# Interface mutations in a nanobody directed at a mycobacterial monooxygenase family protein

The target was an antibiotic biosynthesis monooxygenase family protein from Mycobacterium kansasii. Its site was a largely helical surface on which phenylalanines lay among small, polar and charged residues.

Target sequence: MATLHIEHQISDIDTWLQAFSTFAPARKQAGVSETHVWQPDDDPHYVVIHLRFPTASAVSDFRTFLREHVWSTPEASPALVGTPTALVLNEVGHDSTT

Starting nanobody: QVQLVESGGGSVQAGGSLRLSCAASGNIANLLNVGWFRQGPGKEREGVASINNFRNRIYYTDSVKGRFTISQDNAKNTIYLQMNSLKPEDTAMYFCAGGFSFNDGVLTEGDFDYWGRGTQVTVSS

Backbone model:
């Protein structure tokens, strides 16, 4: 299991959400099991996304897809501002509080 | 949402040629794979040809190699199937398909997320 962390500025949340929904089939094909989208409490022009994948290979392929087919294409990423941060995350610690 | 609409089907004599077109409502440059499937009378739908833009590969089923050519024109937002040297066994409903598969180029329905309604091709002996 691996997580892709993405964050970047946006021009408009409604435009971004519509573009994000367009790629739901791509997330399904990549095997994404969990999708979480947040905004900072005080910044409506920023998004933080976590996507959970079954393998590191799936994460790598999906990040390449985003860089080469989505973020590089203004029509596919109409709300994108600036350059996204895209980090492959591996868990190195876990603490469950009961 | 991507909508796909096929055209260019019809009747032709054996040995003839047809060019199928598939117009898309969304930008086909965003799709990772595009392809053509067909369903003959009394048969299951089978893959004919595909382009995988993620793996940079083109695939054909064995029975059409050397006779059919798939192409993609992003400027016209259109997918084509050039069919030459047509045979009666090529008679089928032809479906355009598109998707976001990360797999190496298989001609399986599970690799495709969007489907057209089909166009009929009939090849007379």

Numbering is sequential along each chain and follows no antibody scheme. All structures and effects reported here were computational estimates, not measurements. Each trial mutated the baseline, the best design up to that point.

## 1. L32P and D111S

Binder L32, in CDR1, rested against target F65 and H69, while D111, in CDR3, grazed target Q29. With L32P and D111S, the binder was predicted to grip far worse. No reliable pose emerged, perhaps because proline distorted the loop, and the starting design remained the baseline.

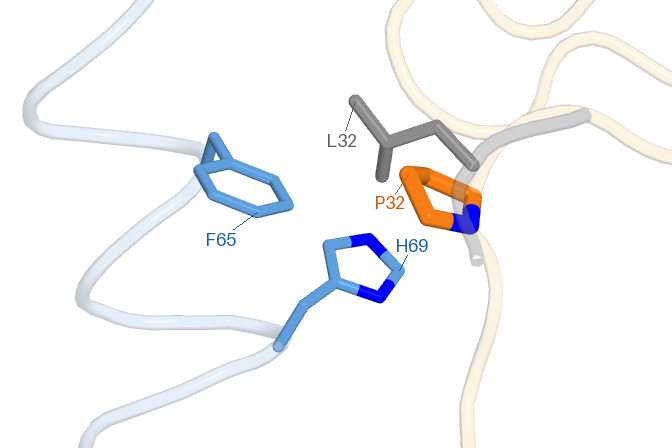
L32P beside target F65 and H69, with the old side chain gray, the new one orange and target residues blue. In every panel, a dashed line is a polar contact in that particular model; the description keeps to bonds found in a majority of the models.

## 2. N30F and F100I

Binder N30 (CDR1) touched target F23, and F100 (CDR3) covered target F23, P25, A26 and F65. The modelled complex bearing N30F and F100I was much looser. Its geometry was uncertain, but crowding at position 30 or loss of the broad ring at 100 could have been responsible.

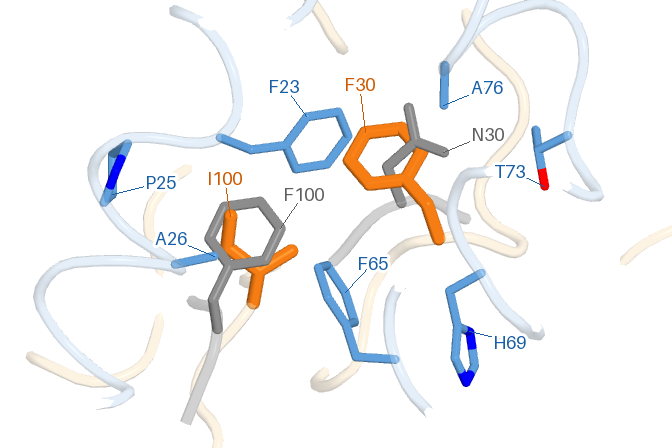
F100I and N30F with target F23, P25, A26 and F65 among the residues drawn.

## 3. S101H and F102Y

In CDR3, S101 brushed target Q29, while F102 lay against target Q29, A30, D61, F62 and F65. The predicted interaction suffered severely with S101H and F102Y. The binder could not be placed reliably; possibly the added hydroxyl fitted poorly among the target's aromatic rings.

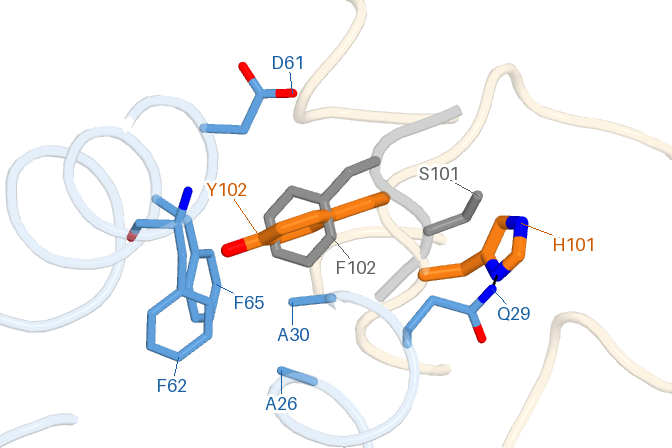
F102Y and S101H with target A26, Q29, A30, D61, F62 and F65.

## 4. F102M and D113T

F102M replaced the same ring, and D113T altered a CDR3 residue that contacted target P25 and Q29, hydrogen-bonding to the latter. The computed verdict was worse binding. M102 retained target D61, F62 and F65 but lost Q29 and A30, while T113 kept P25 and the hydrogen bond without packing against Q29. Reduced coverage around Q29 was a plausible cause.

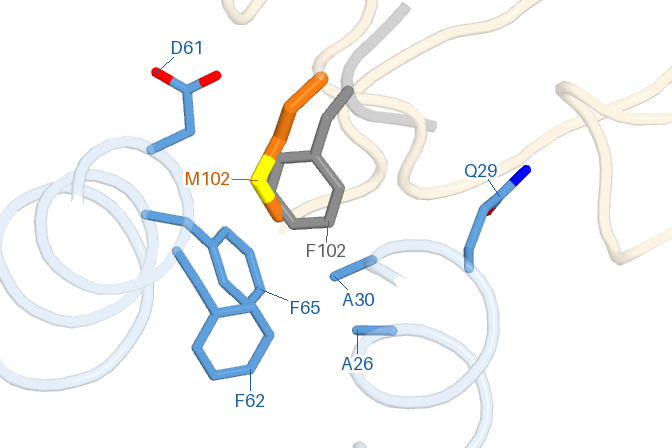
F102M with target A26, Q29, A30, D61, F62 and F65.

## 5. N30L and N53F

Binder N30 contacted target F23, and N53, in CDR2, only skimmed target H69. N30L with N53F was expected to weaken binding. L30 reached target F23 and A26, while F53 stayed peripheral. Binder N27 gained hydrogen bonds to target T22, and binder A29 met F23. However, F100 lost target F23 and P25, and F102 lost Q29, suggesting that the CDR1 gains did not repay the lost CDR3 packing.

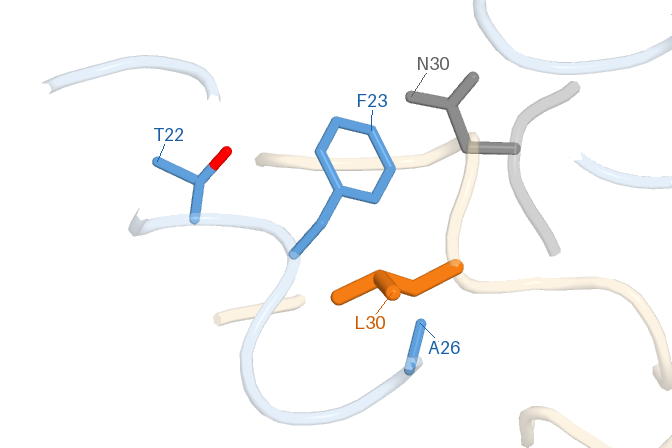
N30L with target T22, F23 and A26, the old binder laid onto the new pose.

## 6. L32R and D113I

L32R put a charge where leucine met target F65 and H69, and D113I removed a side chain hydrogen-bonded to target Q29. Predicted affinity was far lower than the baseline's. No dependable pose was found, though isoleucine's inability to form that bond may have contributed.

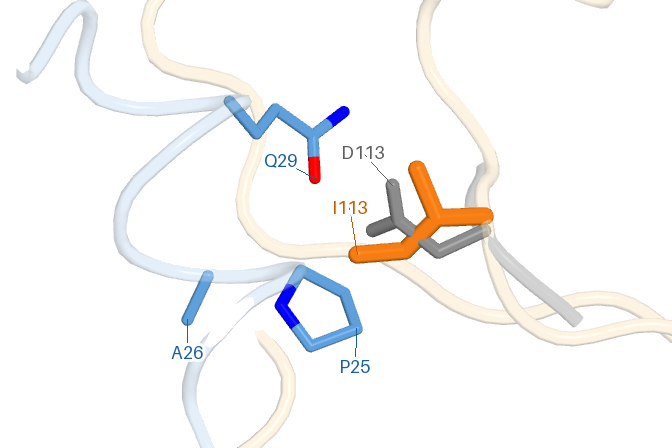
D113I with target P25, A26 and Q29.

## 7. S101N and F112L

CDR3 residues S101 and F112 made only glancing contact with target Q29. With S101N and F112L, the modelled grip was far poorer, and the pose was unresolved. Such slight contacts did not explain the loss.

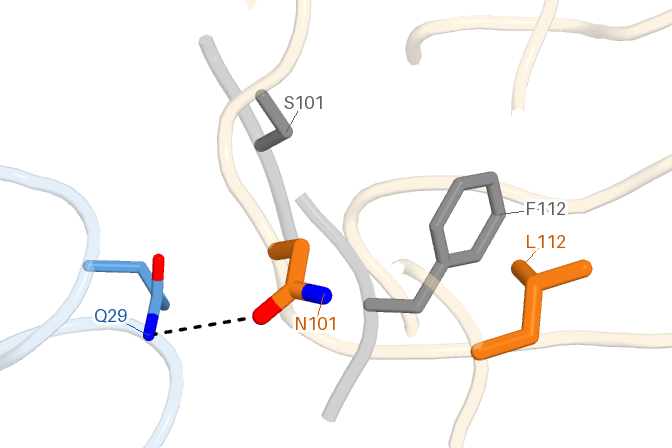
S101N and F112L with target Q29.

## 8. F102G and G110Y

F102G removed the ring lying against target F62 and F65, and G110Y enlarged a CDR3 glycine whose backbone hydrogen-bonded to target Q29. The complex was predicted to be much looser. Lost hydrophobic packing or a crowded loop might each explain why no convincing arrangement emerged.

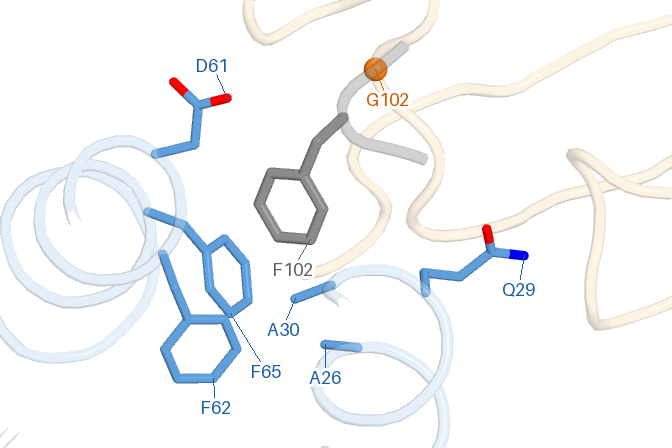
F102G, laid onto the earlier pose, with target A26, Q29, A30, D61, F62 and F65.

## 9. L32Y and S101T

L32Y enlarged the binder's contact residue for target F65 and H69, and S101T added a methyl group near target Q29. The computed interaction suffered greatly. The pose was indeterminate; tyrosine may have been too large for the space leucine filled.

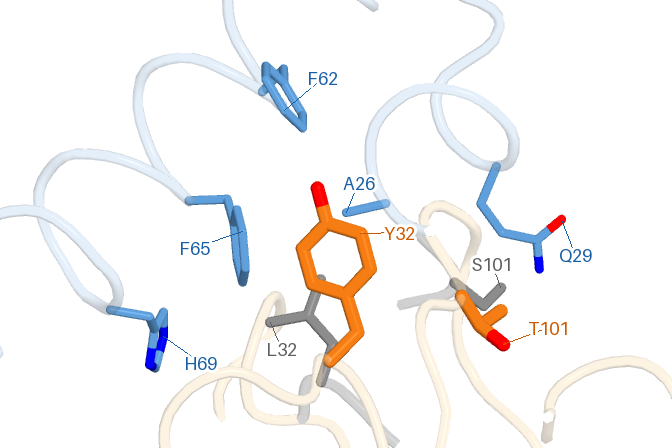
L32Y and S101T with target A26, Q29, F62, F65 and H69.

## 10. F102Y and G110L

F102Y again modified the ring beside target F62 and F65, now with G110L at the backbone contact to target Q29. The prediction was far worse binding, without a trustworthy pose. Both tyrosine variants thus fared badly, although neither isolated the hydroxyl's effect.

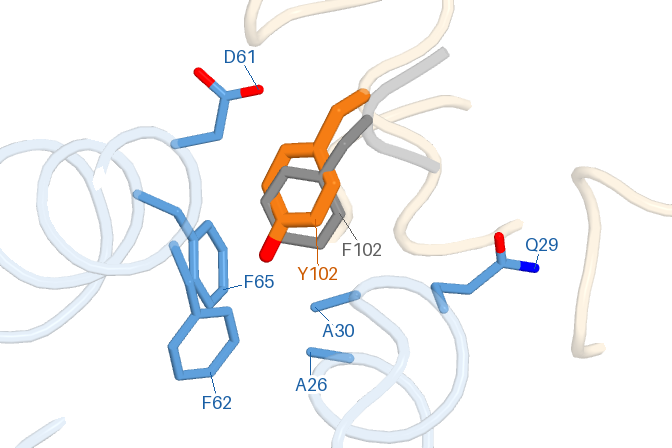
F102Y with target A26, Q29, A30, D61, F62 and F65.

## 11. L32H and S101T

L32H replaced the leucine facing target F65 and H69, and S101T recurred near target Q29. The pair was expected to weaken binding sharply. No pose was well supported, consistent with a preference for leucine over a polar ring, though the S101T shared with trial 9 could also have been responsible.

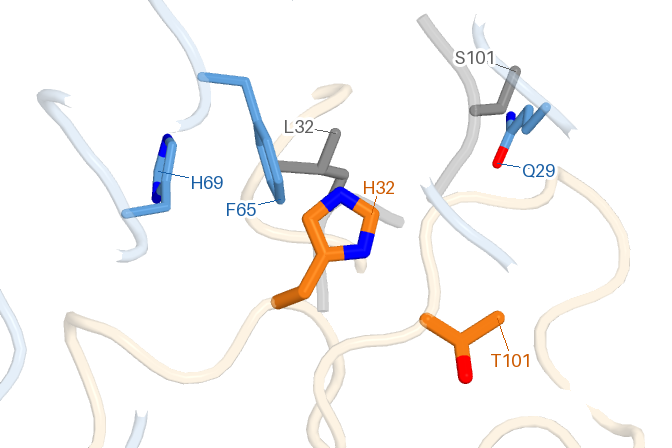
L32H and S101T with target Q29, F65 and H69.

## 12. R55L and S101A

Binder R55, in CDR2, formed a salt bridge with target D61, and S101 lightly touched target Q29. With R55L and S101A, computed affinity was lower. Neither new residue held a persistent contact. Binder N30 gained a hydrogen bond to the target's H69 backbone and F100 reached target Q29, apparently too little to replace the charge pair.

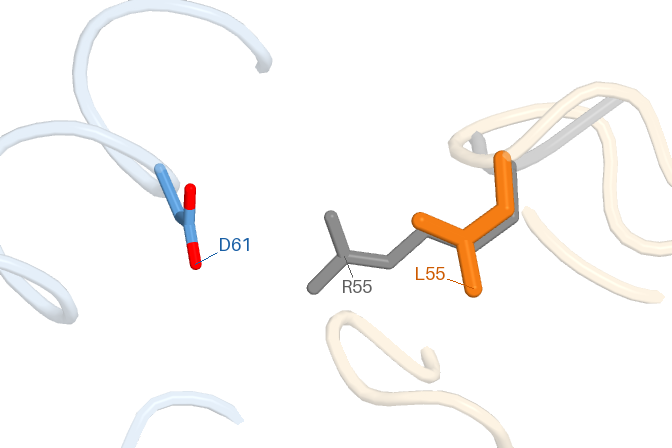
R55L with target D61.

## 13. F102H and D111Q

F102H made the ring against target F62 and F65 smaller and more polar, and D111Q neutralized a residue at the fringe of target Q29. This binder was predicted to grip far less well. Its placement was uncertain, but histidine probably matched the hydrophobic surface poorly.

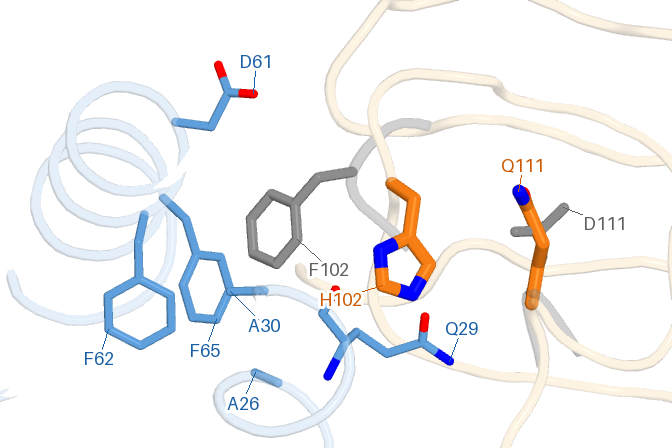
F102H and D111Q, laid onto the earlier pose, with target A26, Q29, A30, D61, F62 and F65.

## 14. N27D and R55I

Binder N27, in CDR1, grazed target E75, while R55 paired with target D61. With N27D and R55I, the modelled complex was far looser and lacked a reliable pose. Both mutations made the binder more negative near acidic target residues, a likely disadvantage.

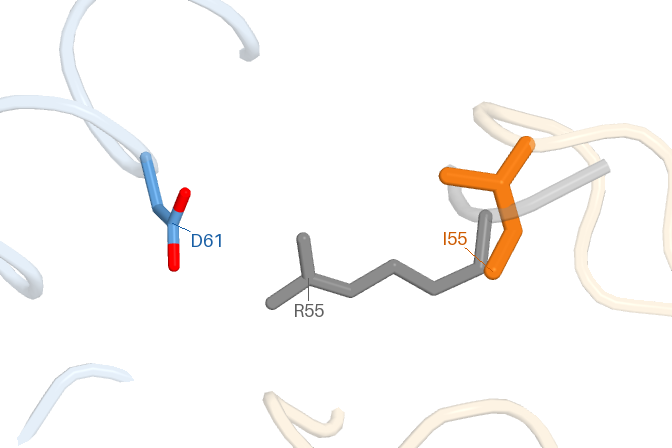
R55I, laid onto the earlier pose, with target D61.

## 15. G105D and G110S

In CDR3, G105 had no lasting target contact, and the G110 backbone hydrogen-bonded to target Q29. G105D with G110S was predicted to strengthen binding, and this variant replaced the starting design as the baseline. S110 kept the bond and D105 made no stable contact, so contacts did not explain the gain. Replacing flexible glycines may have steadied the loop.

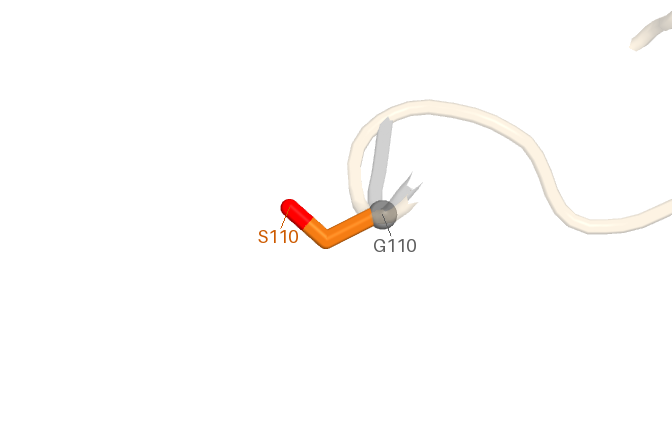
G110S, with no target residue close enough to be drawn.

## 16. R55K and F100S

R55K shortened the binder's salt-bridge partner for target D61, and F100S removed the ring covering target F23, P25, A26 and F65. Predicted affinity fell far below the new baseline's. No credible pose remained; since lysine preserved the charge, the missing ring was the likelier, though unisolated, cause.

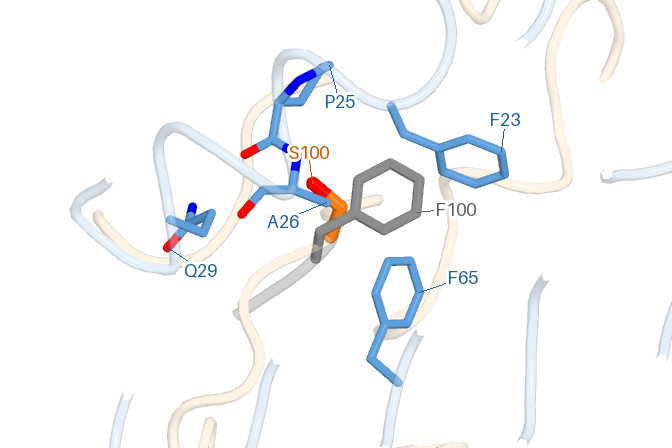
F100S, laid onto the earlier pose, with target F23, P25, A26, Q29 and F65.

## 17. N27K and F102S

N27K introduced a positive charge where the binder skimmed target E75, and F102S replaced the ring against target F62 and F65. The computed grip was much worse, with no settled pose. Any attraction to E75 presumably could not offset the lost packing.

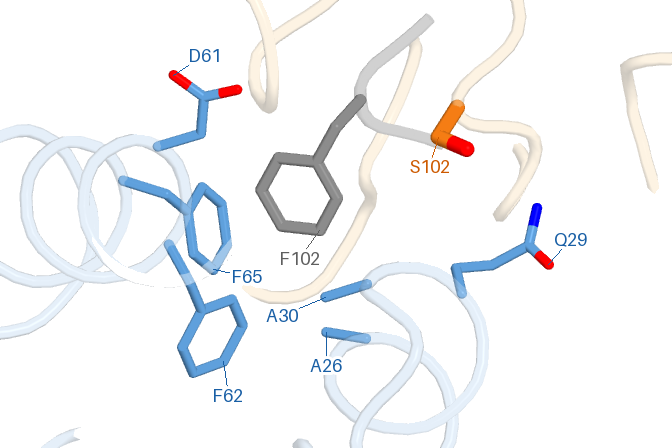
F102S with target A26, Q29, A30, D61, F62 and F65.

## 18. S101I and D111N

Binder S101 and D111 both lay at the margin of target Q29. The complex bearing S101I and D111N was predicted to be looser. I101 had no consistent contact, and N111 stayed marginal. Binder I28 gained target T22 and F23, and L31 also met F23, but binder L32 lost target F65 and H69, and binder F54 lost target D61. These distant changes suggested a less favorable seating of the nanobody.

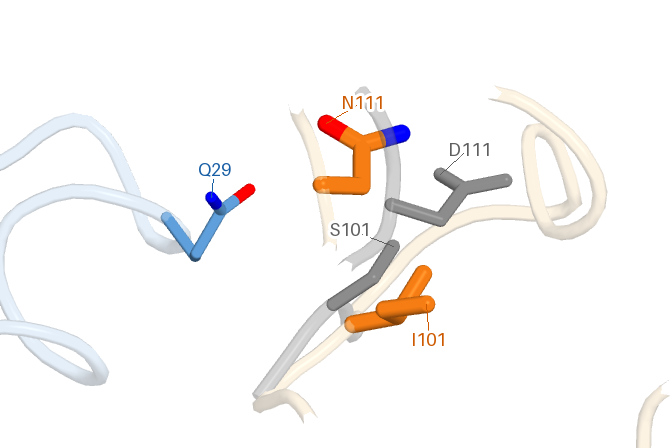
D111N and S101I with target Q29.

## 19. N30G and N53H

Binder N30 rested on target F23, and N53 brushed target H69. The predicted interaction benefited from N30G and N53H, and both were kept. G30 lightly touched target F23, F65, H69 and A76, while H53 still only grazed H69. Binder N27 now packed against target T22, and binder A29 against target E75 and A76. Glycine may have let CDR1 settle closer, although its effect was not separated from that of H53.

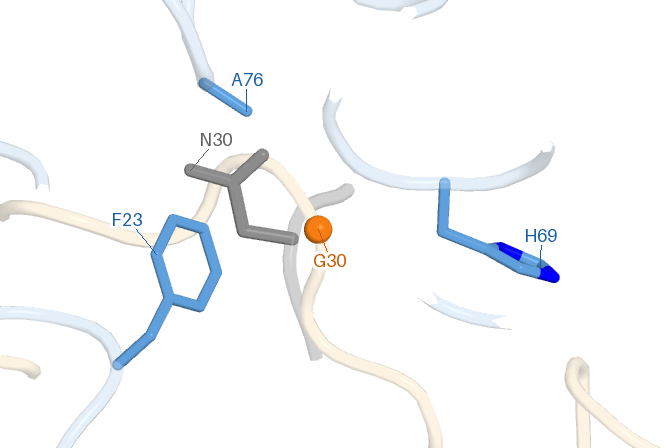
N30G with target F23, H69 and A76.

## The final design and the target's preferences

The best design carried N30G, N53H, G105D and G110S. It was predicted to bind far better than the starting nanobody, with a confidently modelled interface.

Final sequence: QVQLVESGGGSVQAGGSLRLSCAASGNIAGLLNVGWFRQGPGKEREGVASINHFRNRIYYTDSVKGRFTISQDNAKNTIYLQMNSLKPEDTAMYFCAGGFSFNDDVLTESDFDYWGRGTQVTVSS

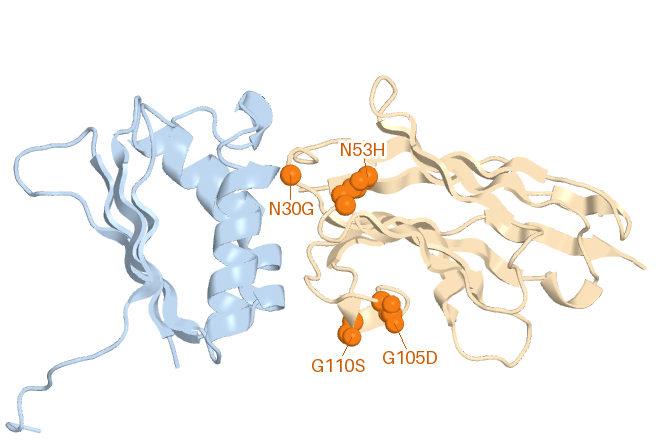
The whole final complex, with the target pale blue, the binder pale orange and side chains that differ from the start as orange spheres.

The predictions favored a hydrophobic cluster around target F65, formed by binder L32, F100, F102 and the unmutated F54, which also met target D61 and T64. Polar contacts flanked it: arginine at binder position 55 paired with target D61, while aspartate at 113 and the backbone at 110 hydrogen-bonded to target Q29. Small residues were favored at binder positions 30 and 110, with glycine and serine appearing alongside H53 and D105, respectively.

Because mutations came in pairs, individual preferences remained inferences. The predictions argued against replacing L32, F100 or F102, giving up R55 or D113, and placing bulky hydrophobic residues at 30 or 110. Every variant altering S101, D111 or F112 also fared worse, so a light contact was no assurance that a position could be changed freely.